User: The target is a DUF192 domain-containing protein from Undibacterium.

Target sequence: MPNHLFTKLLVLSCSAIYAHIAIATEPSLKRQQFQIGTNIIDAELALTAEERQRGLMFRESLGENQGMMFQFAHADHYCMWMKNTLIPLSIAFIDEQGKIINIEEMKAHSEETTCAKNKARYALEMNTGWYQQRQIEPGQHIHGLPLDSNKQ

Starting nanobody, numbered sequentially like the target: DVQLVESGGGSVQAGGSLRLSCAASGRTSGLVASAWFRQAPGKEREFVVAIRRSDGSTSYADSVKGRFTISVDNAKDTVYLQMNSLKPEDTAVYYCAARRMIGRWSKLYQYWGLGTQVTVSS

Structure prediction before any mutation:
């Protein structure tokens, strides 16, 4: 029965349980390694509509070579924005053959839209400047993609 | 969800003018861009013009620059296409299109009207 002493003990016990439960049950997206030239990428996969629409919203940081690979069910001219996105990002739009279509830099919180310049099947978000610093340009290929994803 | 209805199409002689309207209704909050496309018989649908709703910036196909003007009345949720100096090659069904953003992603245009016929006779 809750009294002042029980409540204090229960709160302390729940805090310890919360810490262990949070660590043991922390949800995560599937991750996969990708490669562009000599650069290795460790990306979370956004495979469902809900995962893609969430994206990297509310994330406070990414590791240097960590990012998010978005996979769409169909190739199309996709657009995105940075609403509710707390860190600046760089994005590569990628066609069905794994070729980079265009690369754009995006400011945190921006509600300006950024679009693929041709039909994209994938997009890869990395930290701002990541592609430029590695001299990665449109026309280069990303390896590791599931190029026959319609049979998923 | 969002419905787009075009009006103002019709027949006109070369050199004439028409004004198309595209009324949006339903869940119009979140509309960020509007555009006009056209499709002539036997041809693929082609881009005509787009406008960003937030600041009014525009992009025109080269074939219509200087002759066509897009505008938006945000109070009426209506987009207009003023078409001047019309040519027979402007003959097509004209479609209104719009983009809405809710999460991180959308297609370039998710909502389309059923189109309005424009016929320019020589």
């Amino acid at each position: 029965m809750p009294n002042h002493l029980f409540t204090k003990l229960l709160v302390l016990s729940c805090s310890a349980i919360y810490a262990h439960i949070a660590i043991a049950t922390e949800p995560s997206l599937k991750r996969q390694q990708f490669q562009i030239g000599t650069n290795i990428i460790d990306a979370e996969l956004a495979l469902t509509a809900e995962e893609r629409q969430r994206g990297l919203m509310f994330r406070e940081s990414l590791g240097e070579n960590q990012g998010m690979m978005f996979q769409f069910a169909h190739a199309d001219h996709y657009c995105m924005w940075m609403k509710n996105t707390l860190i600046p990002l760089s994005i590569a739009f990628i066609d069905e053959q794994g070729k980079i279509i265009n690369i754009e830099e995006m400011k945190a919180h921006s509600e300006e839209t950024t679009c693929a310049k041709n039909k994209a099947r994938y997009a890869l978000e990395m930290n701002t400047g990541w592609y430029q610093q590695r001299q990665i340009e449109p026309g280069q290929h990303i390896h590791g993609l599931p190029l026959d994803s319609n049979k998923q | 969800d969002v419905q787009l209805v075009e009006s103002g199409g019709g027949s006109v002689q070369a050199g004439g003018s028409l004004r198309l309207s595209c009324a949006a209704s339903g869940r119009t909050s979140g509309l960020v861009a509007s555009a006009w496309f056209r499709q002539a018989p036997g041809k693929e649908r082609e881009f005509v013009v787009a406008i960003r709703r937030s600041d009014g910036s525009t992009s025109y196909a080269d074939s219509v620059k200087g002759r066509f003007t897009i505008s938006v009345d945000n109070a009426k949720d209506t987009v207009y296409l003023q078409m001047n100096s019309l040519k027979p090659e402007d003959t097509a069904v004209y479609y209104c299109a719009a983009r809405r953003m809710i999460g991180r992603w959308s297609k370039l245009y998710q909502y389309w009207g059923l189109g309005t016929q424009v016929t320019v006779s020589s």

Model: All structures and binding effects discussed here are computed, not measured.

User: In the first trial, does changing the binder's Met101 to Gly, Ser106 to Tyr and Leu108 to Glu strengthen or weaken binding?

Model: It is predicted to weaken it. These CDR3 mutations shift the pose. Tyr106 adds contacts with target Cys79 and Thr113, and Glu108 trades its backbone bond to target His77 for a salt bridge with target Arg52. But Gly101 has no side chain to rest against target Met80 and Trp81, and the losses apparently outweigh the gains.

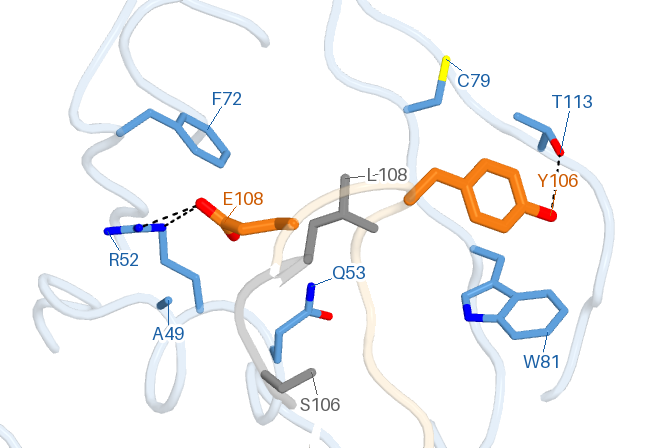
Leu108 to Glu and Ser106 to Tyr near target Arg52, Cys79 and Thr113, with the old binder overlaid on the new pose (old side chains gray, new orange, target blue). Throughout, dashed lines are the polar contacts of just the one model drawn; a bond that most other predictions lack is treated as absent in the text.

User: Which binds more tightly, the parent sequence or a variant with Ile102 to Thr, Gly103 to Ile and Ser106 to Gly?

Model: The parent sequence, by a wide predicted margin. The variant cannot be placed reliably. Binder Gly103 and Ser106 normally make backbone hydrogen bonds to target Trp81 and Cys79, which added bulk or flexibility could disturb.

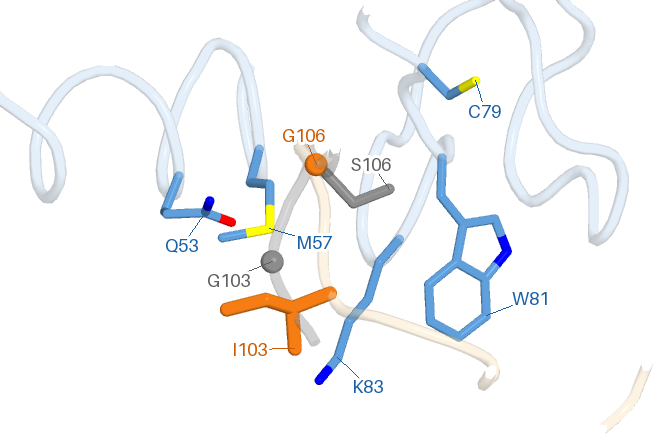
Ser106 to Gly and Gly103 to Ile near target Gln53, Cys79 and Trp81.

User: Do Met101 to Leu, Leu108 to Glu and Tyr109 to Phe make a better binder?

Model: No, a poorer one is predicted, with no dependable pose. Binder Tyr109 has no stable contact to lose, so suspicion falls on reshaping Met101 and putting a charge where Leu108 meets target Cys79.

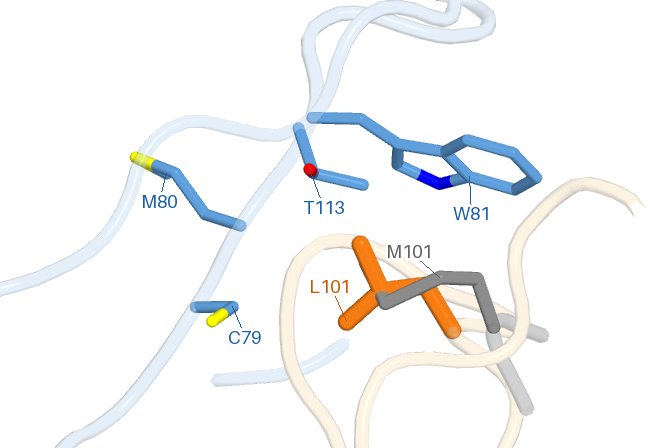
Met101 to Leu near target Met80 and Trp81.

User: What is the impact of the binder's Arg52 to Asp, Gly103 to Tyr and Ser106 to Gly?

Model: Strongly negative, the predictions say, and the pose is uncertain. Binder Arg52, in CDR2, only grazes target Glu112, though Asp might repel it. The other mutations again alter two residues that bond through their backbones.

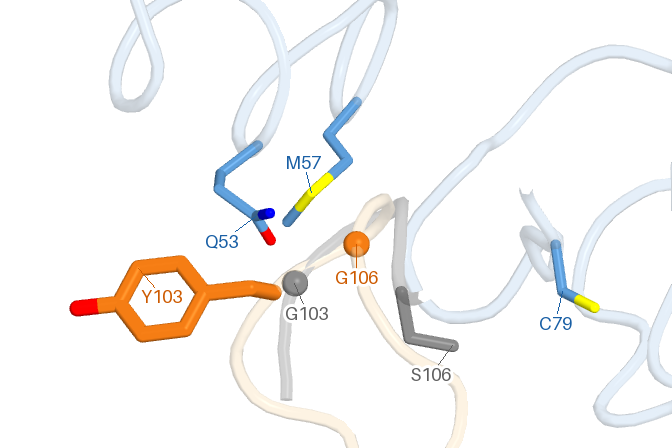
Ser106 to Gly and Gly103 to Tyr near target Gln53, Met57 and Cys79.

User: Does binding get better or worse with Arg99 to Tyr and Arg104 to Lys?

Model: Worse, by prediction, with no clear pose. Binder Arg99 normally hydrogen-bonds to target Thr113, while Arg104 bonds to target Gln53 and Trp81 and forms a salt bridge with Glu125. Lysine keeps the charge but may not reproduce that network.

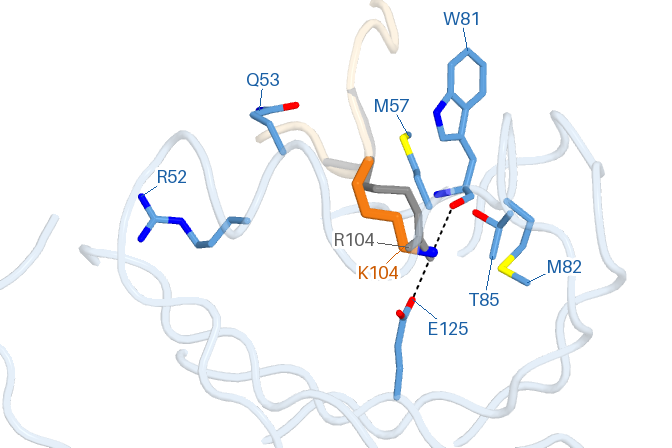
Arg104 to Lys near target Gln53, Trp81 and Glu125.

User: Are Arg53 to Trp, Arg99 to Leu and Trp105 to Leu worth making in the binder?

Model: Probably, since a gain in binding is predicted. Leu99 keeps target Cys79 but loses the Thr113 bond. Leu105 fills less of the hydrophobic pocket, retaining target Phe72, Tyr78 and Met80. Nearby, binder Gly103 gains a bond to target Gln53, and Arg104 reaches Met80, perhaps because the loop settles differently. Binder Trp53 makes no lasting contact. No mutation can be credited alone, and all three enter the parent sequence.

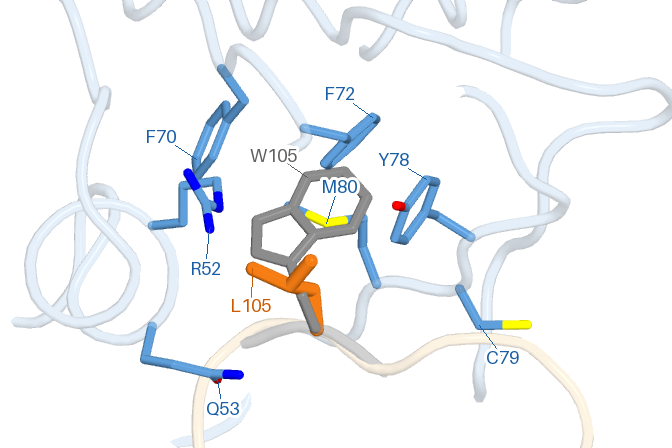
Trp105 to Leu among target Phe72, Tyr78 and Met80.

User: Do Leu105 to Tyr and Lys107 to Pro strengthen or weaken binding?

Model: They are predicted to strengthen it, and both carry forward. Tyr105 keeps target Phe72, Met80 and the backbone bond to Gln53, while Pro107 keeps Tyr78 but gives up Asp76. The contacts don't explain the gain, though proline may stiffen the loop usefully.

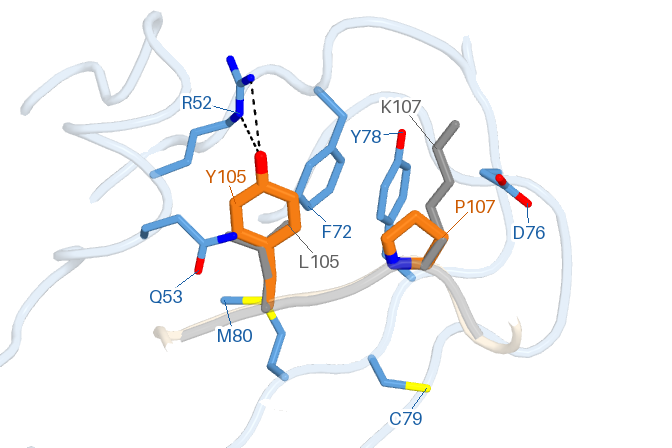
Leu105 to Tyr and Lys107 to Pro near target Phe72, Tyr78 and Met80.

User: Which binds more tightly, the new parent sequence or a variant with binder Arg52 to Asp, Ser106 to Arg and Pro107 to Ala?

Model: The parent sequence is predicted to, by far, and the variant has no credible pose. Binder Arg52 can form a salt bridge with target Glu112, which Asp cannot. Arg106 may crowd target Cys79, and Ala107 removes the ring lying against Tyr78.

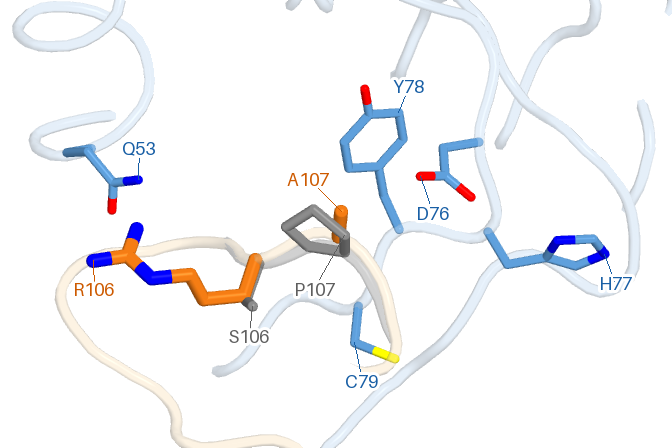
Ser106 to Arg and Pro107 to Ala near target Tyr78 and Cys79.

User: Is the binder better with Met101 to Gly, Tyr105 to Glu and Ser106 to Tyr?

Model: No, it is predicted to be much poorer, and its placement is unresolved. Losing methionine's packing while putting a charge beside target Phe72 and Met80 is probably costly.

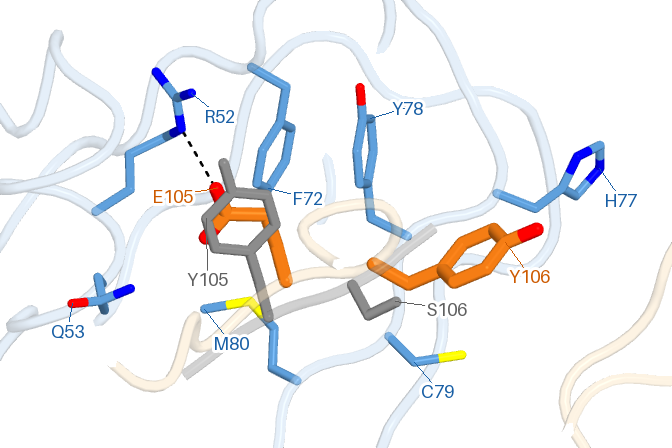
Tyr105 to Glu and Ser106 to Tyr near target Phe72, Cys79 and Met80.

User: What is the impact of Leu31 to Ile, Ala33 to Thr and Gln110 to Ala?

Model: Positive, according to the predictions, so all three join the parent sequence. None of these binder positions, two in CDR1 and one in CDR3, holds a contact before or after. Binder Leu99 now reaches target Thr113, suggesting an indirect effect on loop shape.

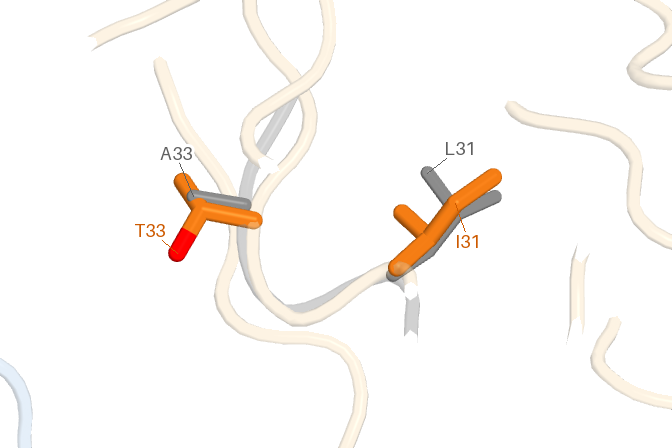
Leu31 to Ile and Ala33 to Thr, with no target residue close enough to draw.

User: Is binding better or worse with Gly103 to Ser and Ser106 to Thr?

Model: Worse, as modelled. Thr106 keeps the backbone bond to target Cys79, but Ser103 loses glycine's bonds to Gln53 and Trp81. Binder Arg104 also lets go of target Gln53's hydrogen bonds, despite gaining contacts elsewhere. Even a small side chain at 103 may displace the loop.

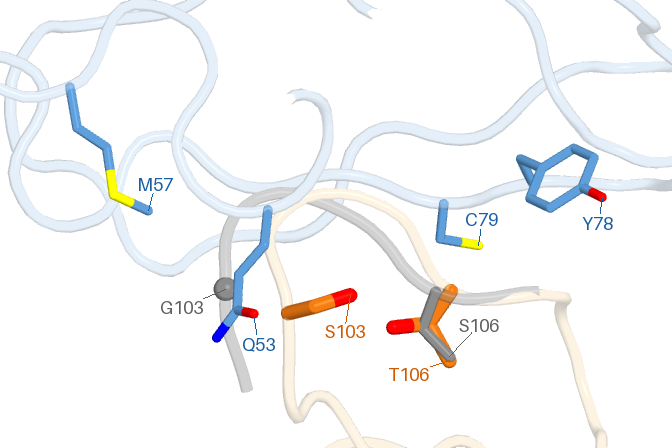
Gly103 to Ser and Ser106 to Thr near target Gln53 and Cys79.

User: What about Gly103 to Leu and Arg104 to Glu: worth it?

Model: Probably not; predicted binding falls steeply and no reliable pose emerges. Reversing the charge at binder position 104 would turn attraction to target Glu125 into repulsion.

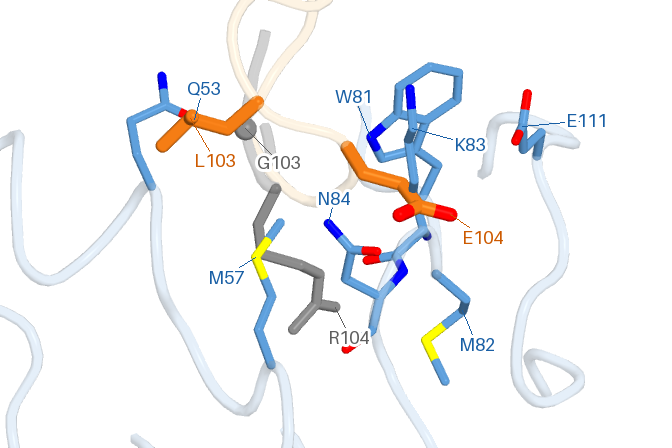
Arg104 to Glu and Gly103 to Leu, overlaid on the parent pose near target Gln53, Met57 and Trp81.

User: Do Leu99 to Phe, Gly103 to Arg and Tyr105 to Arg strengthen or weaken binding?

Model: They are predicted to weaken it greatly, leaving the pose undetermined. In the parent sequence, Tyr105 now hydrogen-bonds to target Arg52 and nestles among Phe72, Tyr78 and Met80. A positive charge seems ill-suited there, and Arg103 adds considerable bulk.

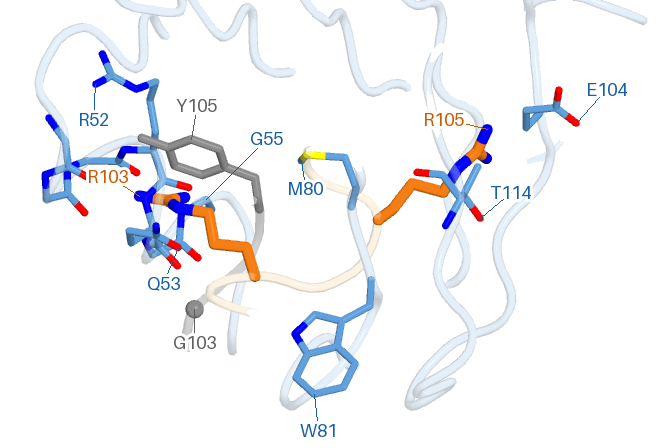
Tyr105 to Arg and Gly103 to Arg, overlaid on the parent pose near target Arg52, Gln53 and Met80.

User: How does a variant with Met101 to Ala, Arg104 to Lys and Tyr105 to His compare with the parent sequence?

Model: The parent sequence is predicted to bind far more tightly, and the variant lacks a convincing pose. All three binder side chains normally touch target Met80, and their smaller replacements may cover it poorly.

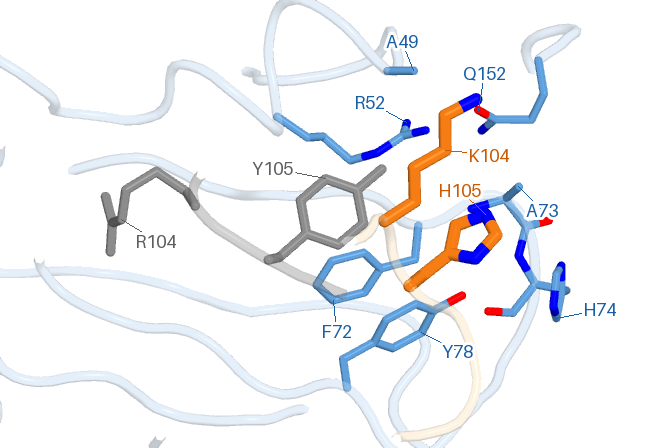
Arg104 to Lys and Tyr105 to His, overlaid on the parent pose near target Arg52, Phe72 and Tyr78.

User: Do the binder mutations Arg52 to Leu, Leu99 to Phe and Gly103 to Asp make it better?

Model: No, far poorer in the predictions. Leu52 loses only a glancing contact, and Phe99 keeps target Cys79 and Thr113. Asp103 bonds to target Gln53, but binder Arg104 loses its own bonds there and Val32 leaves target Trp81. The resemblance to the Ser103 variant points toward position 103.

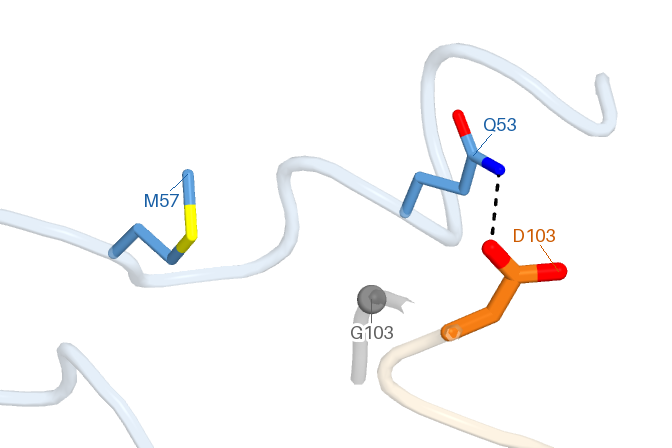
Gly103 to Asp near target Gln53 and Met57.

User: How would you describe the impact of Met101 to Gln, Arg104 to Tyr and Leu108 to Val?

Model: Predicted to be severely negative, with no trustworthy pose. Tyrosine cannot form the salt bridge to target Glu125, glutamine is more polar than methionine, and valine has less reach toward target His77 and Cys79.

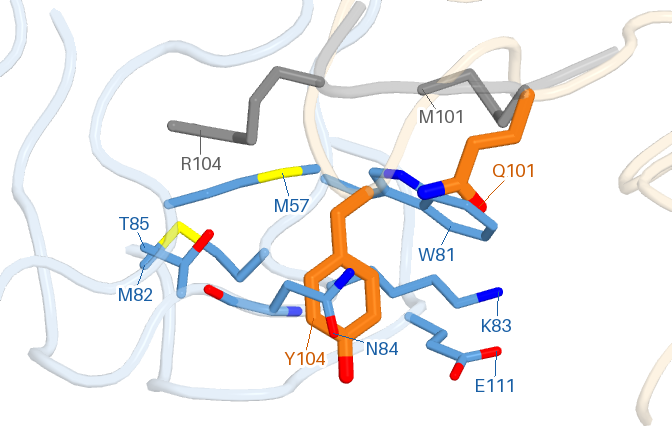
Arg104 to Tyr and Met101 to Gln, overlaid on the parent pose near target Met57 and Trp81.

User: Does binding get better or worse with binder Val32 to Tyr, Arg52 to Tyr and Tyr105 to Leu?

Model: Much worse, by prediction. Tyr32 still meets target Trp81, and Tyr52 makes no stable contact. Leu105 stays in the pocket without the hydrogen bond to target Arg52, and Leu99 loses target Thr113. These modest changes hardly explain the drop, especially as Leu105 featured in an earlier gain.

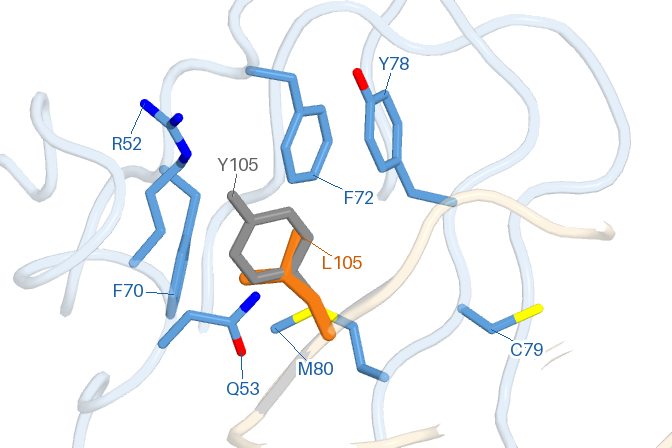
Tyr105 to Leu among target Arg52, Phe72 and Met80.

User: Are Arg104 to Val and Ser106 to Tyr worth trying?

Model: Probably not; a large loss is predicted, without a settled pose. Valine is short and uncharged, so it cannot replace arginine's link to target Glu125, and Tyr106 adds bulk beside Cys79.

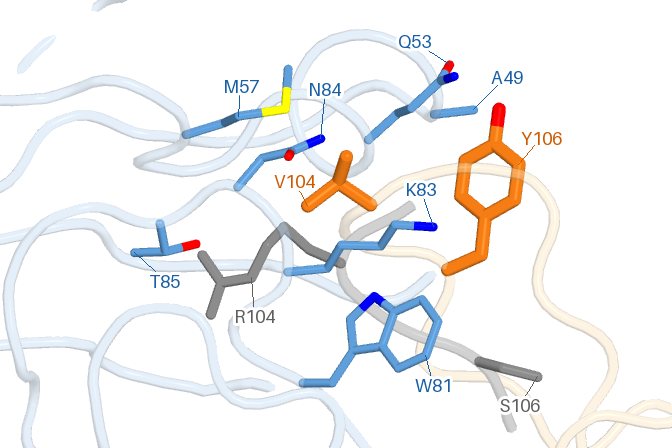
Arg104 to Val and Ser106 to Tyr, overlaid on the parent pose near target Gln53, Met57 and Trp81.

User: Which design comes out best, and what does this target want?

Model: The parent sequence from the tenth trial, predicted to bind far better than the start, with a moderately confident interface: DVQLVESGGGSVQAGGSLRLSCAASGRTSGIVTSAWFRQAPGKEREFVVAIRWSDGSTSYADSVKGRFTISVDNAKDTVYLQMNSLKPEDTAVYYCAALRMIGRYSPLYAYWGLGTQVTVSS

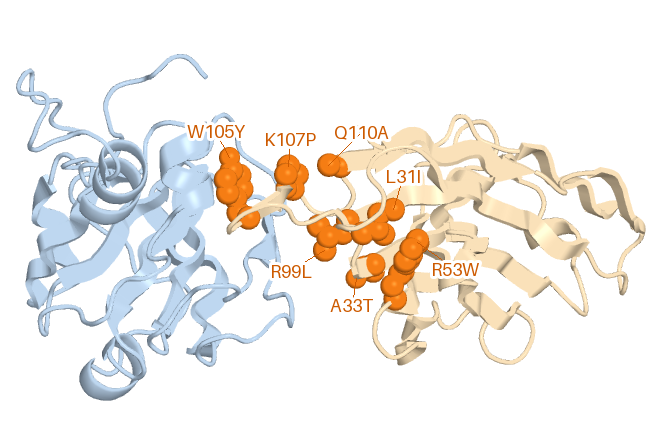
The final complex, target pale blue and binder pale orange, with side chains that differ from the start as orange spheres.

The predictions favor an interface carried by CDR3. They favor Gly103 for close backbone bonding to target Gln53 and Trp81, and Arg104 for its hydrogen bonds and salt bridge to Glu125. Position 105 suits an uncharged, hydrophobic side chain against target Phe72, Tyr78 and Met80, with tyrosine also able to bond to Arg52.

Around these, binder Val32, Leu99, Met101, Pro107 and Leu108 supply nonpolar packing along the target's stretch from His77 to Trp81, while small Ser106 pairs its backbone with Cys79.

The predictions disfavor a side chain at binder position 103, a charge at 105, and replacing Met101, Arg104 or Ser106. Since every trial combines mutations, these individual preferences remain inferences.